# Shaping a nanobody against a Morganellaceae DUF5405 protein

The target is a DUF5405 domain-containing protein from Morganellaceae, possibly a single domain of it. Its binding site combines strands, a helical face and neighbouring loops.

Target sequence: MTLDPKDGVYISGTAFAIQRHVDEDSKAVQWRLLQINKLARCYELVCCHSDPWLLAIELTSYHVNRVKGKGIKSLDVYRQTVDVISRRCETAINALRPETLGGALNV

Starting nanobody: QVQLQESGGGLVQAGGSLRLSCKASGITLRISQVTWYRQAPGKERELVALILINGNTFTVDSVKGRFTISRDNVQNTVYLEMNNLKPEDTAVYYCNAFDFRSLGEYWGQGTQVTVSS

Backbone model:
């Protein structure tokens, strides 16, 4: 899958982006978590949900597991990881909501 | 070699204004997601504002109505206009760019903003 830059928000410090997609047939809104594959120069779909906060859960789980996979770390490191990633996901989700994208309506 | 260079920081009285600049070389900010972060002493680096490739912008609630992010594609520069500054805005401000062509993320060195009461 190729991420259109206008449709997604990159999550700083990660290899991931969040996209808000509207299905052409059903008109349903689908939130997508995409992983950036730099070698293939493409974006790979990791998961999608109708509730974008489930993407934040997926991404935080992924990064906590990554920290654990690098060796045993303190609980404070795990808490910091959750806090940083969840806040960045929240910002990306809020930037993609129609109300935010509609900010240009006042011009 | 990609470089992001912040400027425009300094000491200002509460209620004052500053304009930060982030000038890029080695990448084109027209095809980048550009984000301003800030980091106060002892705190985590936090997002303040971002501008998407299509020109849409987002600012966090704590600075909404006071800060404005914009991009000048001719100068290859992104700005953060900060008005009605408060002591709690005191931080090092960092420019971050994700370039969708190279799929690379880049950080500037930061510029200090100090708001005295």
């Amino acid at each position: 899958m190729t991420l259109d830059p206008k449709d997604g928000v990159y999550i700083s410090g990660t290899a991931f982006a969040i996209q808000r997609h509207v299905d052409e047939d059903s008109k349903a809104v689908q939130w997508r978590l995409l992983q950036i594959n730099k070698l293939a120069r493409c974006y790979e779909l990791v998961c999608c949900h109708s509730d974008p906060w489930l993407l934040a859960i997926e991404l935080t789980s992924y990064h906590v597991n990554r920290v654990k996979g690098k060796g045993i770390k303190s609980l404070d490191v795990y808490r910091q990881t959750v806090d940083v990633i969840s806040r960045r996901c929240e910002t990306a989700i809020n930037a993609l909501r129609p109300e935010t994208l509609g900010g240009a309506l006042n011009v | 070699q990609v470089q992001l260079q912040e400027s425009g920081g300094g000491l200002v009285q509460a209620g004052g204004s500053l304009r930060l600049s982030c000038k890029a070389s080695g990448i084109t900010l027209r095809i980048s997601q550009v984000t301003w972060y800030r980091q106060a002493p002892g705190k985590e680096r936090e997002l303040v504002a971002l501008i998407l490739i299509n020109g849409n912008t987002f600012t966090v609630d704590s600075v909404k109505g006071r800060f404005t992010i914009s991009r000048d594609n001719v100068q290859n520069t992104v700005y953060l206009e900060m008005n009605n500054l408060k002591p709690e805005d005191t931080a090092v401000y960092y420019c971050n760019a994700f370039d969708f062509r190279s799929l690379g993320e880049y950080w500037g060195q930061g510029t200090q903003v100090t708001v005295s009461s």

Residues are numbered sequentially along each chain, not by an antibody scheme. Every structure and binding outcome here is computed, and none is measured.

Initially, the binder's CDR3 loop covers target Tyr10, Ile36 and their neighbours, while CDR2 spans from target Pro5 to the helix bearing Thr91 and Ala95. Each design modifies the incumbent, the best design so far.

## 1. N56P and F58D

Q: What do N56P and F58D do in CDR2?

A: Predicted affinity decreases sharply. In the incumbent, binder Asn56 rests on target Leu101, and binder Phe58 covers target Thr91, Asn94 and Ala95. The variant has no reliable placement, perhaps because proline constrains the backbone while aspartate removes aromatic surface.

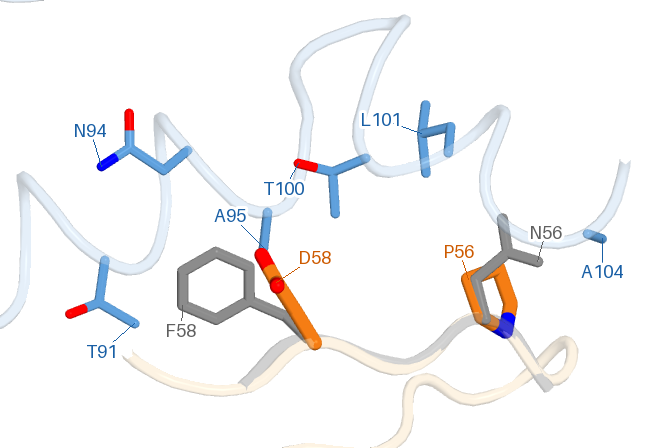
F58D and N56P overlaid on the earlier pose, with old side chains gray, new ones orange, and target residues including Thr91, Ala95 and Leu101 blue. The close-ups each come from a single predicted structure, whose polar contacts are dashed; the text goes by what most predictions agree on, which may be fewer bonds.

## 2. N54G

Q: How does N54G in CDR2 fare?

A: It is predicted to be deleterious. Asparagine and glycine both only graze target Lys6, so the contacts do not explain the loss.

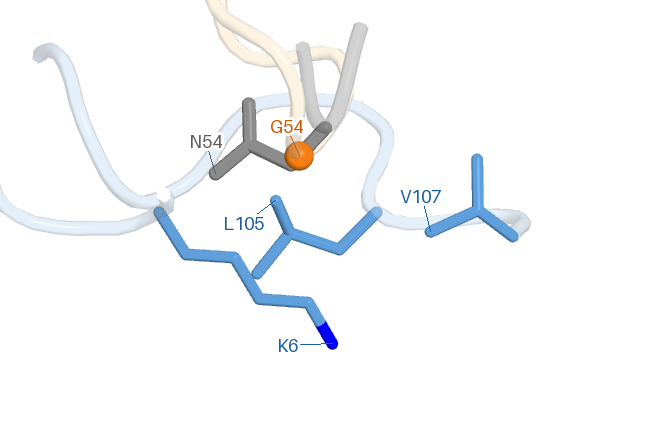
N54G with target Lys6, Leu105 and Val107.

## 3. L50I, I53T, F98L and F100L

Q: What follows from combining L50I, I53T, F98L and F100L?

A: The set is predicted to be severely damaging. Binder Leu50 originally meets the target helix, Ile53 and Phe100 meet target Pro5, and Phe98 meets target Tyr10 and Ile36. No convincing complex emerges afterwards. Reshaping so much nonpolar surface may spoil the fit.

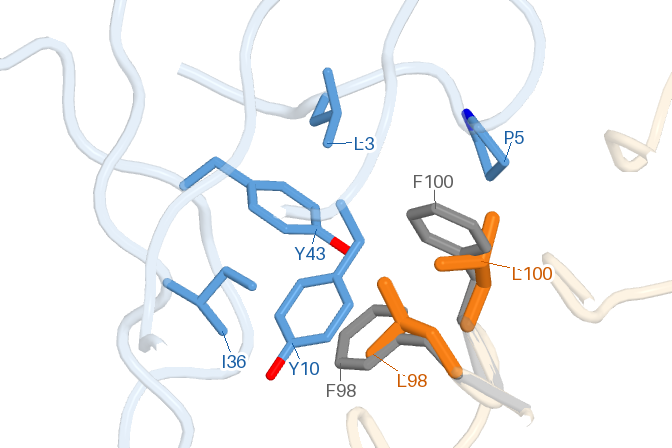
F100L and F98L overlaid on the earlier pose, with target Pro5, Tyr10 and Ile36.

## 4. R101K and L103R

Q: What happens when CDR3 takes R101K and L103R?

A: Predicted affinity decreases steeply, and the binder's position becomes uncertain. Beforehand, binder Arg101 hydrogen-bonds through its backbone to target Arg41, while binder Leu103 nestles among target Ile36, Lys38, Arg41 and Tyr43. That positively charged rim may repel an incoming arginine.

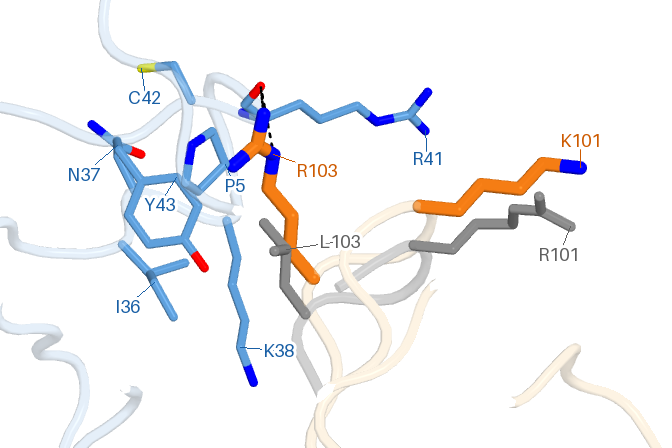
L103R and R101K with target Ile36, Lys38, Arg41 and Tyr43.

## 5. Q33F, L52V, N54E and L103Y

Q: How do Q33F, L52V, N54E and L103Y perform together?

A: They are predicted to be strongly deleterious, leaving no dependable pose. Binder Gln33 in CDR1 hydrogen-bonds to the backbone of target Tyr10, which a phenylalanine side chain cannot do. The other substitutions, beside target Val9, Lys6 and Ile36 respectively, could also contribute.

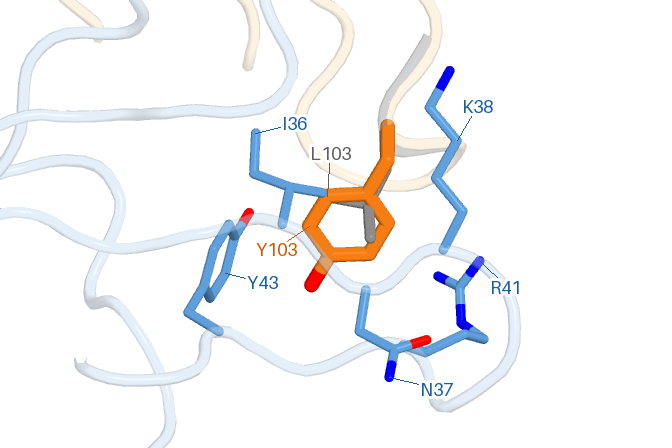
L103Y overlaid on the earlier pose, with target Ile36, Lys38 and Tyr43.

## 6. F58D

Q: What does F58D do alone?

A: It is predicted to be highly damaging. The ring lying against target Thr91, Asn94 and Ala95 disappears, and the binder no longer docks convincingly. In this background, trading nonpolar packing for a charge appears too costly.

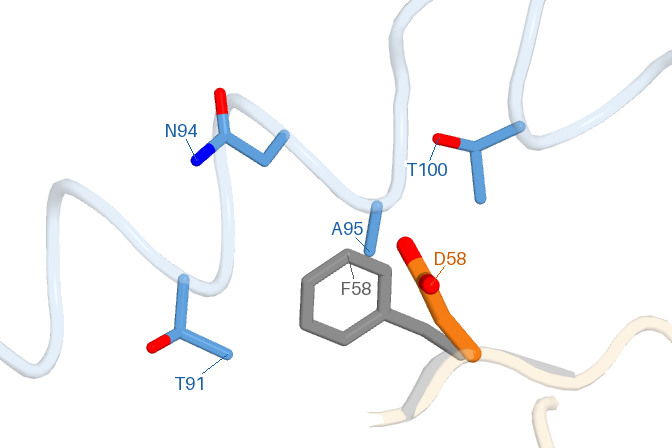
F58D overlaid on the earlier pose, with target Thr91, Asn94 and Ala95.

## 7. F58R and F98L

Q: What about F58R paired with F98L?

A: Predicted affinity decreases greatly, so the starting nanobody remains the incumbent. The binder gives up aromatic rings against both the target helix and target Tyr10 and Ile36. Either loss might explain why no reliable complex forms.

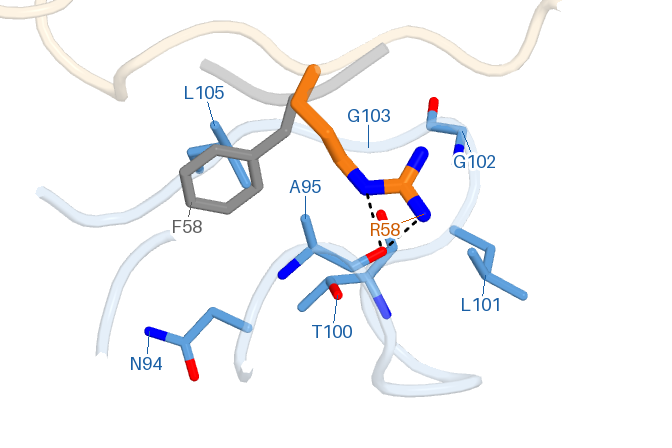
F58R with target Asn94, Ala95, Thr100 and Leu101.

## 8. L52T, N54G, F58D and L103F

Q: Where do L52T, N54G, F58D and L103F lead?

A: The combination is predicted to be beneficial, and all four substitutions enter the new incumbent. Binder Phe103 keeps leucine's packing against target Ile36, Lys38, Arg41 and Tyr43, though not its backbone hydrogen bond to Lys38. A ring plausibly suits these nonpolar groups and long side-chain stems.

Binder Asp58 stays on the target helix, Thr52 only brushes target Val9 and Ala95, and Gly54 still grazes target Lys6. Binder Leu47 and Leu50 gain packing with target Arg88 and Val9 respectively, and binder Asn56 hydrogen-bonds to the backbone of target Ala95. Since N54G and F58D are each predicted to be deleterious alone, context matters, and no single substitution earns the credit.

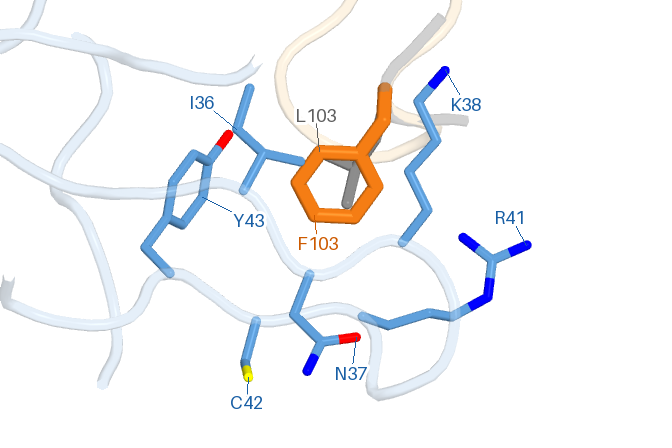
L103F with target Ile36, Lys38, Arg41 and Tyr43.

## 9. F98N and F100Y

Q: How does CDR3 respond to F98N and F100Y?

A: The pair is predicted to be very damaging. In the incumbent, binder Phe98 lies against target Tyr10 and Ile36, and binder Phe100 against target Leu3, Pro5, Gly8, Val9 and Tyr10. The variant cannot be placed reliably, suggesting that added polar groups suit this largely nonpolar surface poorly.

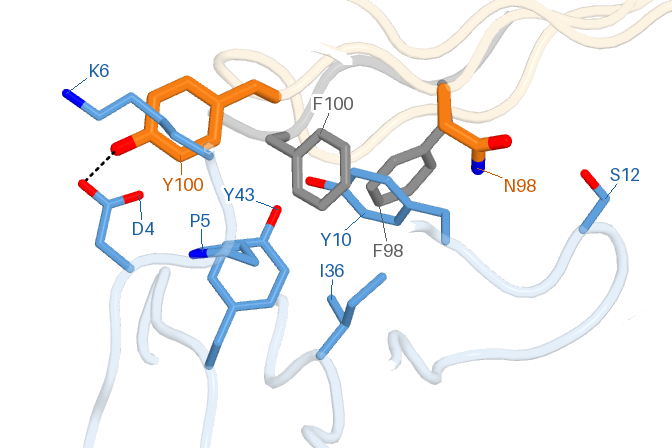
F100Y and F98N with target Pro5, Tyr10, Ile36 and Tyr43.

## 10. L50Y, D58N, F100Y and F103L

Q: What is the effect of L50Y, D58N, F100Y and F103L?

A: Predicted affinity decreases drastically, and no trustworthy pose remains. Tyrosine may crowd the space binder Leu50 fills beside target Val9 and Thr91. However, the helix contact at binder position 58 and both CDR3 rings change too, obscuring the cause.

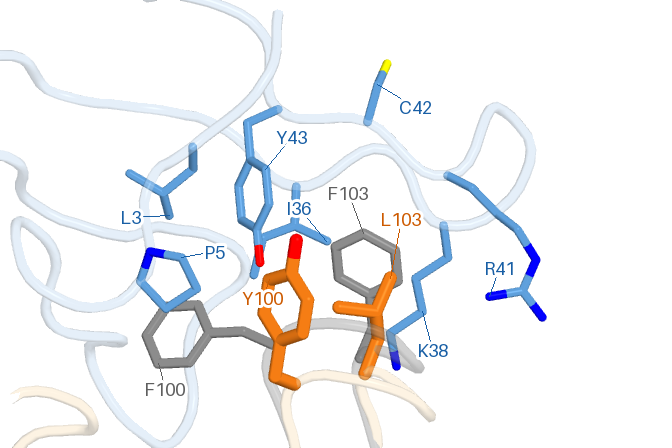
F100Y and F103L overlaid on the earlier pose, with target Leu3, Pro5, Ile36 and Tyr43.

## 11. D58Y and F103L

Q: What if D58Y accompanies F103L?

A: This is predicted to be deleterious. Binder Tyr58 touches the same helix residues as aspartate. Binder Leu103 recovers the backbone bond to target Lys38 but loses target Tyr43. Binder Leu47, Leu50 and Asn56 also lose helix contacts, so looser packing in either region may be responsible.

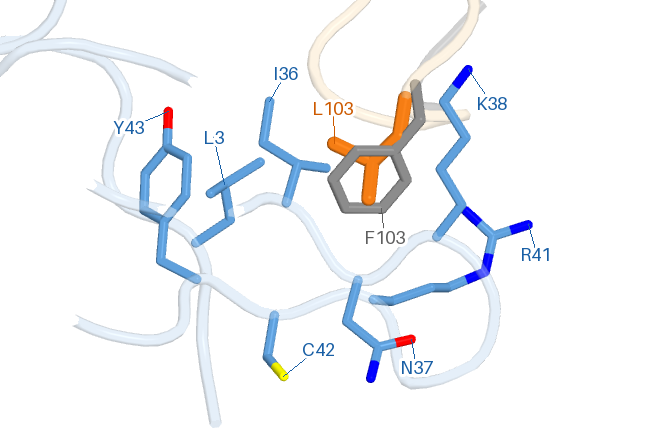
F103L with target Ile36, Lys38, Arg41 and Tyr43.

## 12. I53T

Q: What does I53T change in CDR2?

A: It is predicted to be neutral and is not kept. Threonine retains isoleucine's contact with target Pro5 and adds hydrogen bonds to the backbone of target Pro5 and Lys6. Those bonds may merely repay the cost of taking a hydroxyl out of water.

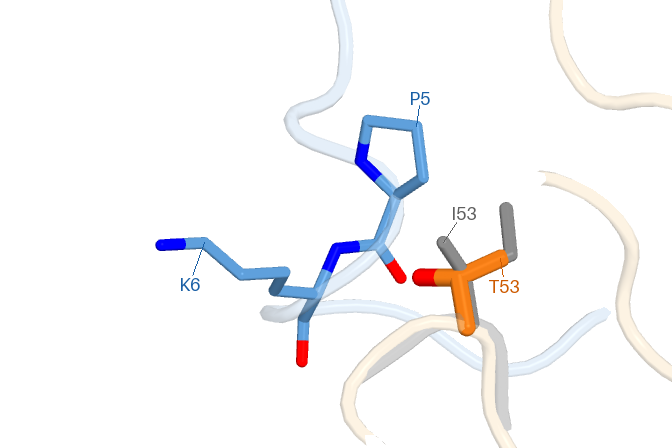
I53T with target Pro5 and Lys6.

## 13. L29F and I53T

Q: How does I53T fare alongside L29F in CDR1?

A: Predicted affinity increases, and both substitutions join the incumbent. Binder Thr53 bonds as in design 12, while neither leucine nor phenylalanine at binder position 29 touches the target steadily. Yet L29F is all that separates these designs, suggesting an indirect effect on loop shape. Binder Ile31 now reaches target Pro5, Phe103 gains a backbone bond to target Lys38, and binder Asp61 no longer sits near the like-charged target Glu90.

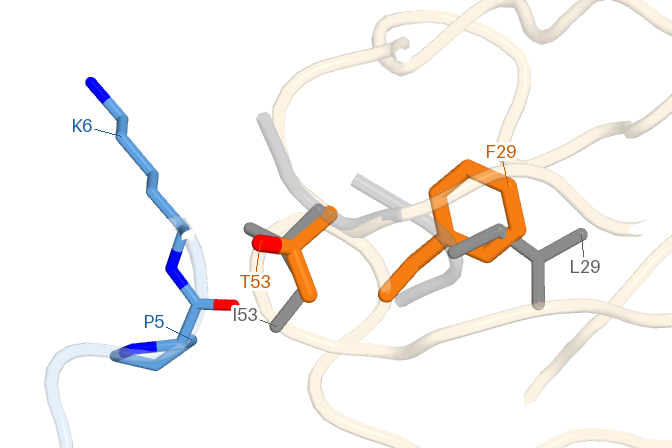
I53T and L29F with target Pro5 and Lys6.

## 14. F103E

Q: What comes of F103E in CDR3?

A: It is predicted to be severely deleterious. Binder Phe103 contacts target Ile36, Lys38, Arg41, Cys42 and Tyr43, whereas glutamate yields no credible complex. Despite its positive charges, this patch appears to need nonpolar bulk more than an opposite charge.

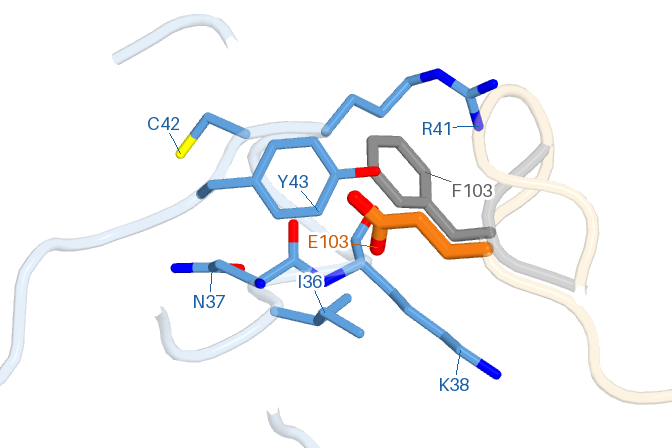
F103E overlaid on the earlier pose, with target Ile36, Lys38, Arg41 and Tyr43.

## 15. L50Y, N56D, S102R and F103Y

Q: What results from L50Y, N56D, S102R and F103Y?

A: Predicted affinity decreases sharply, with no clear docking arrangement. Binder Asn56 and Ser102 only skim the target beforehand, but Arg102 could bring a like charge near target Arg41. The tyrosines may also disrupt the packing made by binder Leu50 and Phe103.

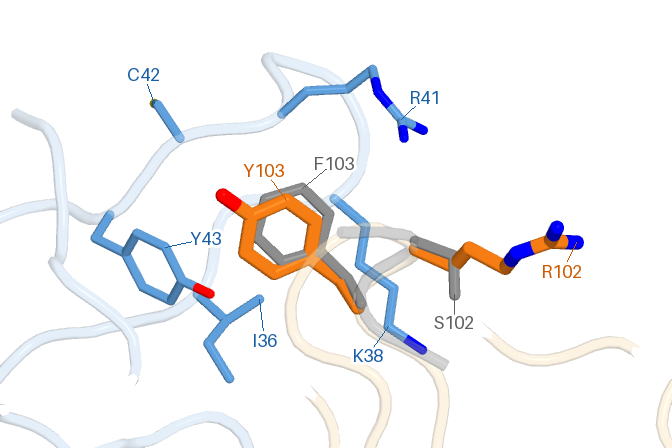
F103Y and S102R overlaid on the earlier pose, with target Lys38, Arg41 and Tyr43.

## 16. L50Q, F98M, F100W and S102H

Q: How do L50Q, F98M, F100W and S102H turn out?

A: Together they are predicted to be highly damaging, and the pose is unresolved. Glutamine brings polarity beside target Val9, methionine removes a ring from beside target Tyr10, and tryptophan may overfill the space by target Leu3 and Pro5. Histidine replaces a serine that hardly meets target Arg41. Their effects cannot be separated.

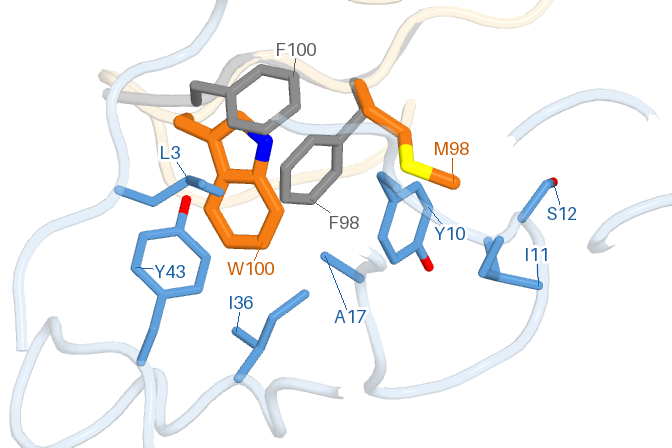
F100W and F98M overlaid on the earlier pose, with target Leu3, Tyr10, Ile36 and Tyr43.

## 17. N56G

Q: What does N56G do in CDR2?

A: It is predicted to be advantageous and passes into the incumbent. Like asparagine, glycine only brushes the target near Ala95 and Leu101, but its neighbours engage. Binder Ile51 meets target Gly103, binder Thr52 settles against target Ala95, and binder Gly55 bonds backbone to backbone with target Gly103. Glycine's flexibility may permit this closer fit, apparently outweighing lost hydrogen bonds to target Ser12, Lys38 and Arg41.

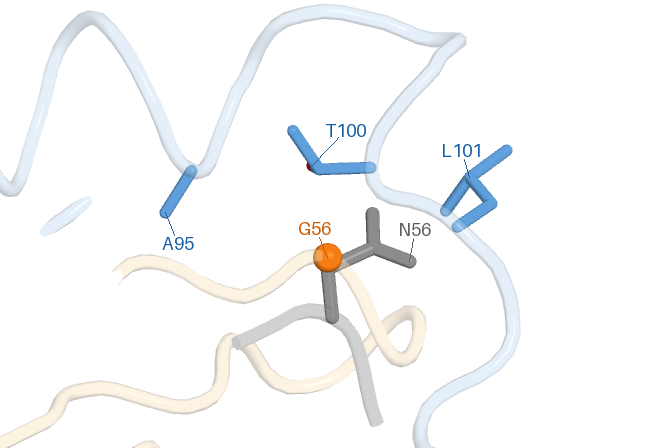
N56G with target Ala95, Thr100 and Leu101.

## 18. L50Y and S102Y

Q: What happens with L50Y and S102Y?

A: Predicted affinity decreases greatly, and the incumbent stands. Binder Tyr50 keeps target Val9 and Thr91 but exchanges Ala95 for Ala92. Binder Tyr102 gains a backbone bond to target Arg41, while binder Asp72 and Asn73 lose their hold on target Asn106. The added bulk may shift the binder away from the target's tail.

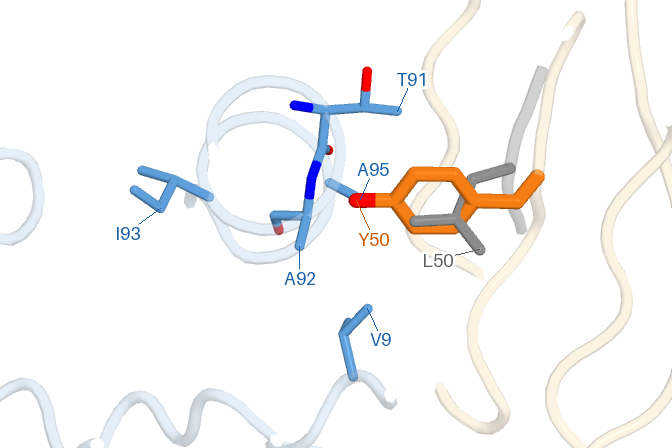
L50Y with target Val9, Thr91, Ala92 and Ala95.

## What this target wants

Design 17 is the best overall, with predicted binding far better than the start and a confidently modelled interface. It carries L29F, L52T, I53T, N54G, N56G, F58D and L103F.

Final nanobody: QVQLQESGGGLVQAGGSLRLSCKASGITFRISQVTWYRQAPGKERELVALITTGGGTDTVDSVKGRFTISRDNVQNTVYLEMNNLKPEDTAVYYCNAFDFRSFGEYWGQGTQVTVSS

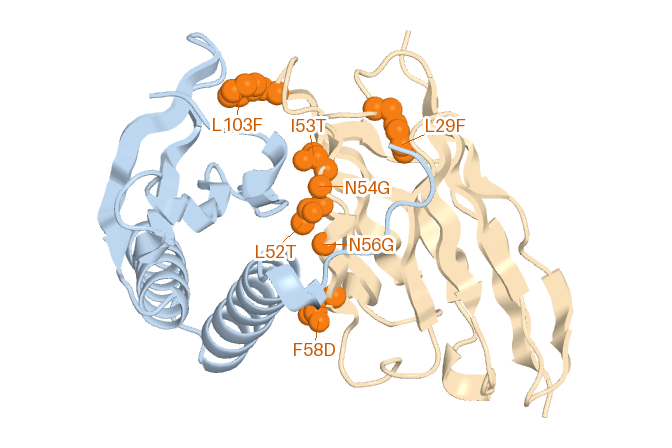
The final complex, with the target pale blue, the binder pale orange and side chains that differ from the start as orange spheres.

The predictions favor a nonpolar CDR3, with binder Phe98 on target Tyr10, Phe100 on target Leu3, Pro5 and Val9, and Phe103 among target Ile36, Lys38 and Tyr43. They also favor keeping binder Leu50 between target Val9 and the helix, although binder positions 50, 98 and 100 are only ever changed in combinations. Binder Gln33 and Glu105 supply hydrogen bonds around target Tyr10.

In CDR2, the predictions favor Gly56, with nearby backbone and framework residues 70 to 74 lying along the target's tail. Binder Thr53 is accommodated beside target Pro5, and Phe29 appears to help indirectly. They argue against either charge at binder position 103, bulky or polar replacements for Leu50, and introducing Asp58 without its accompanying substitutions.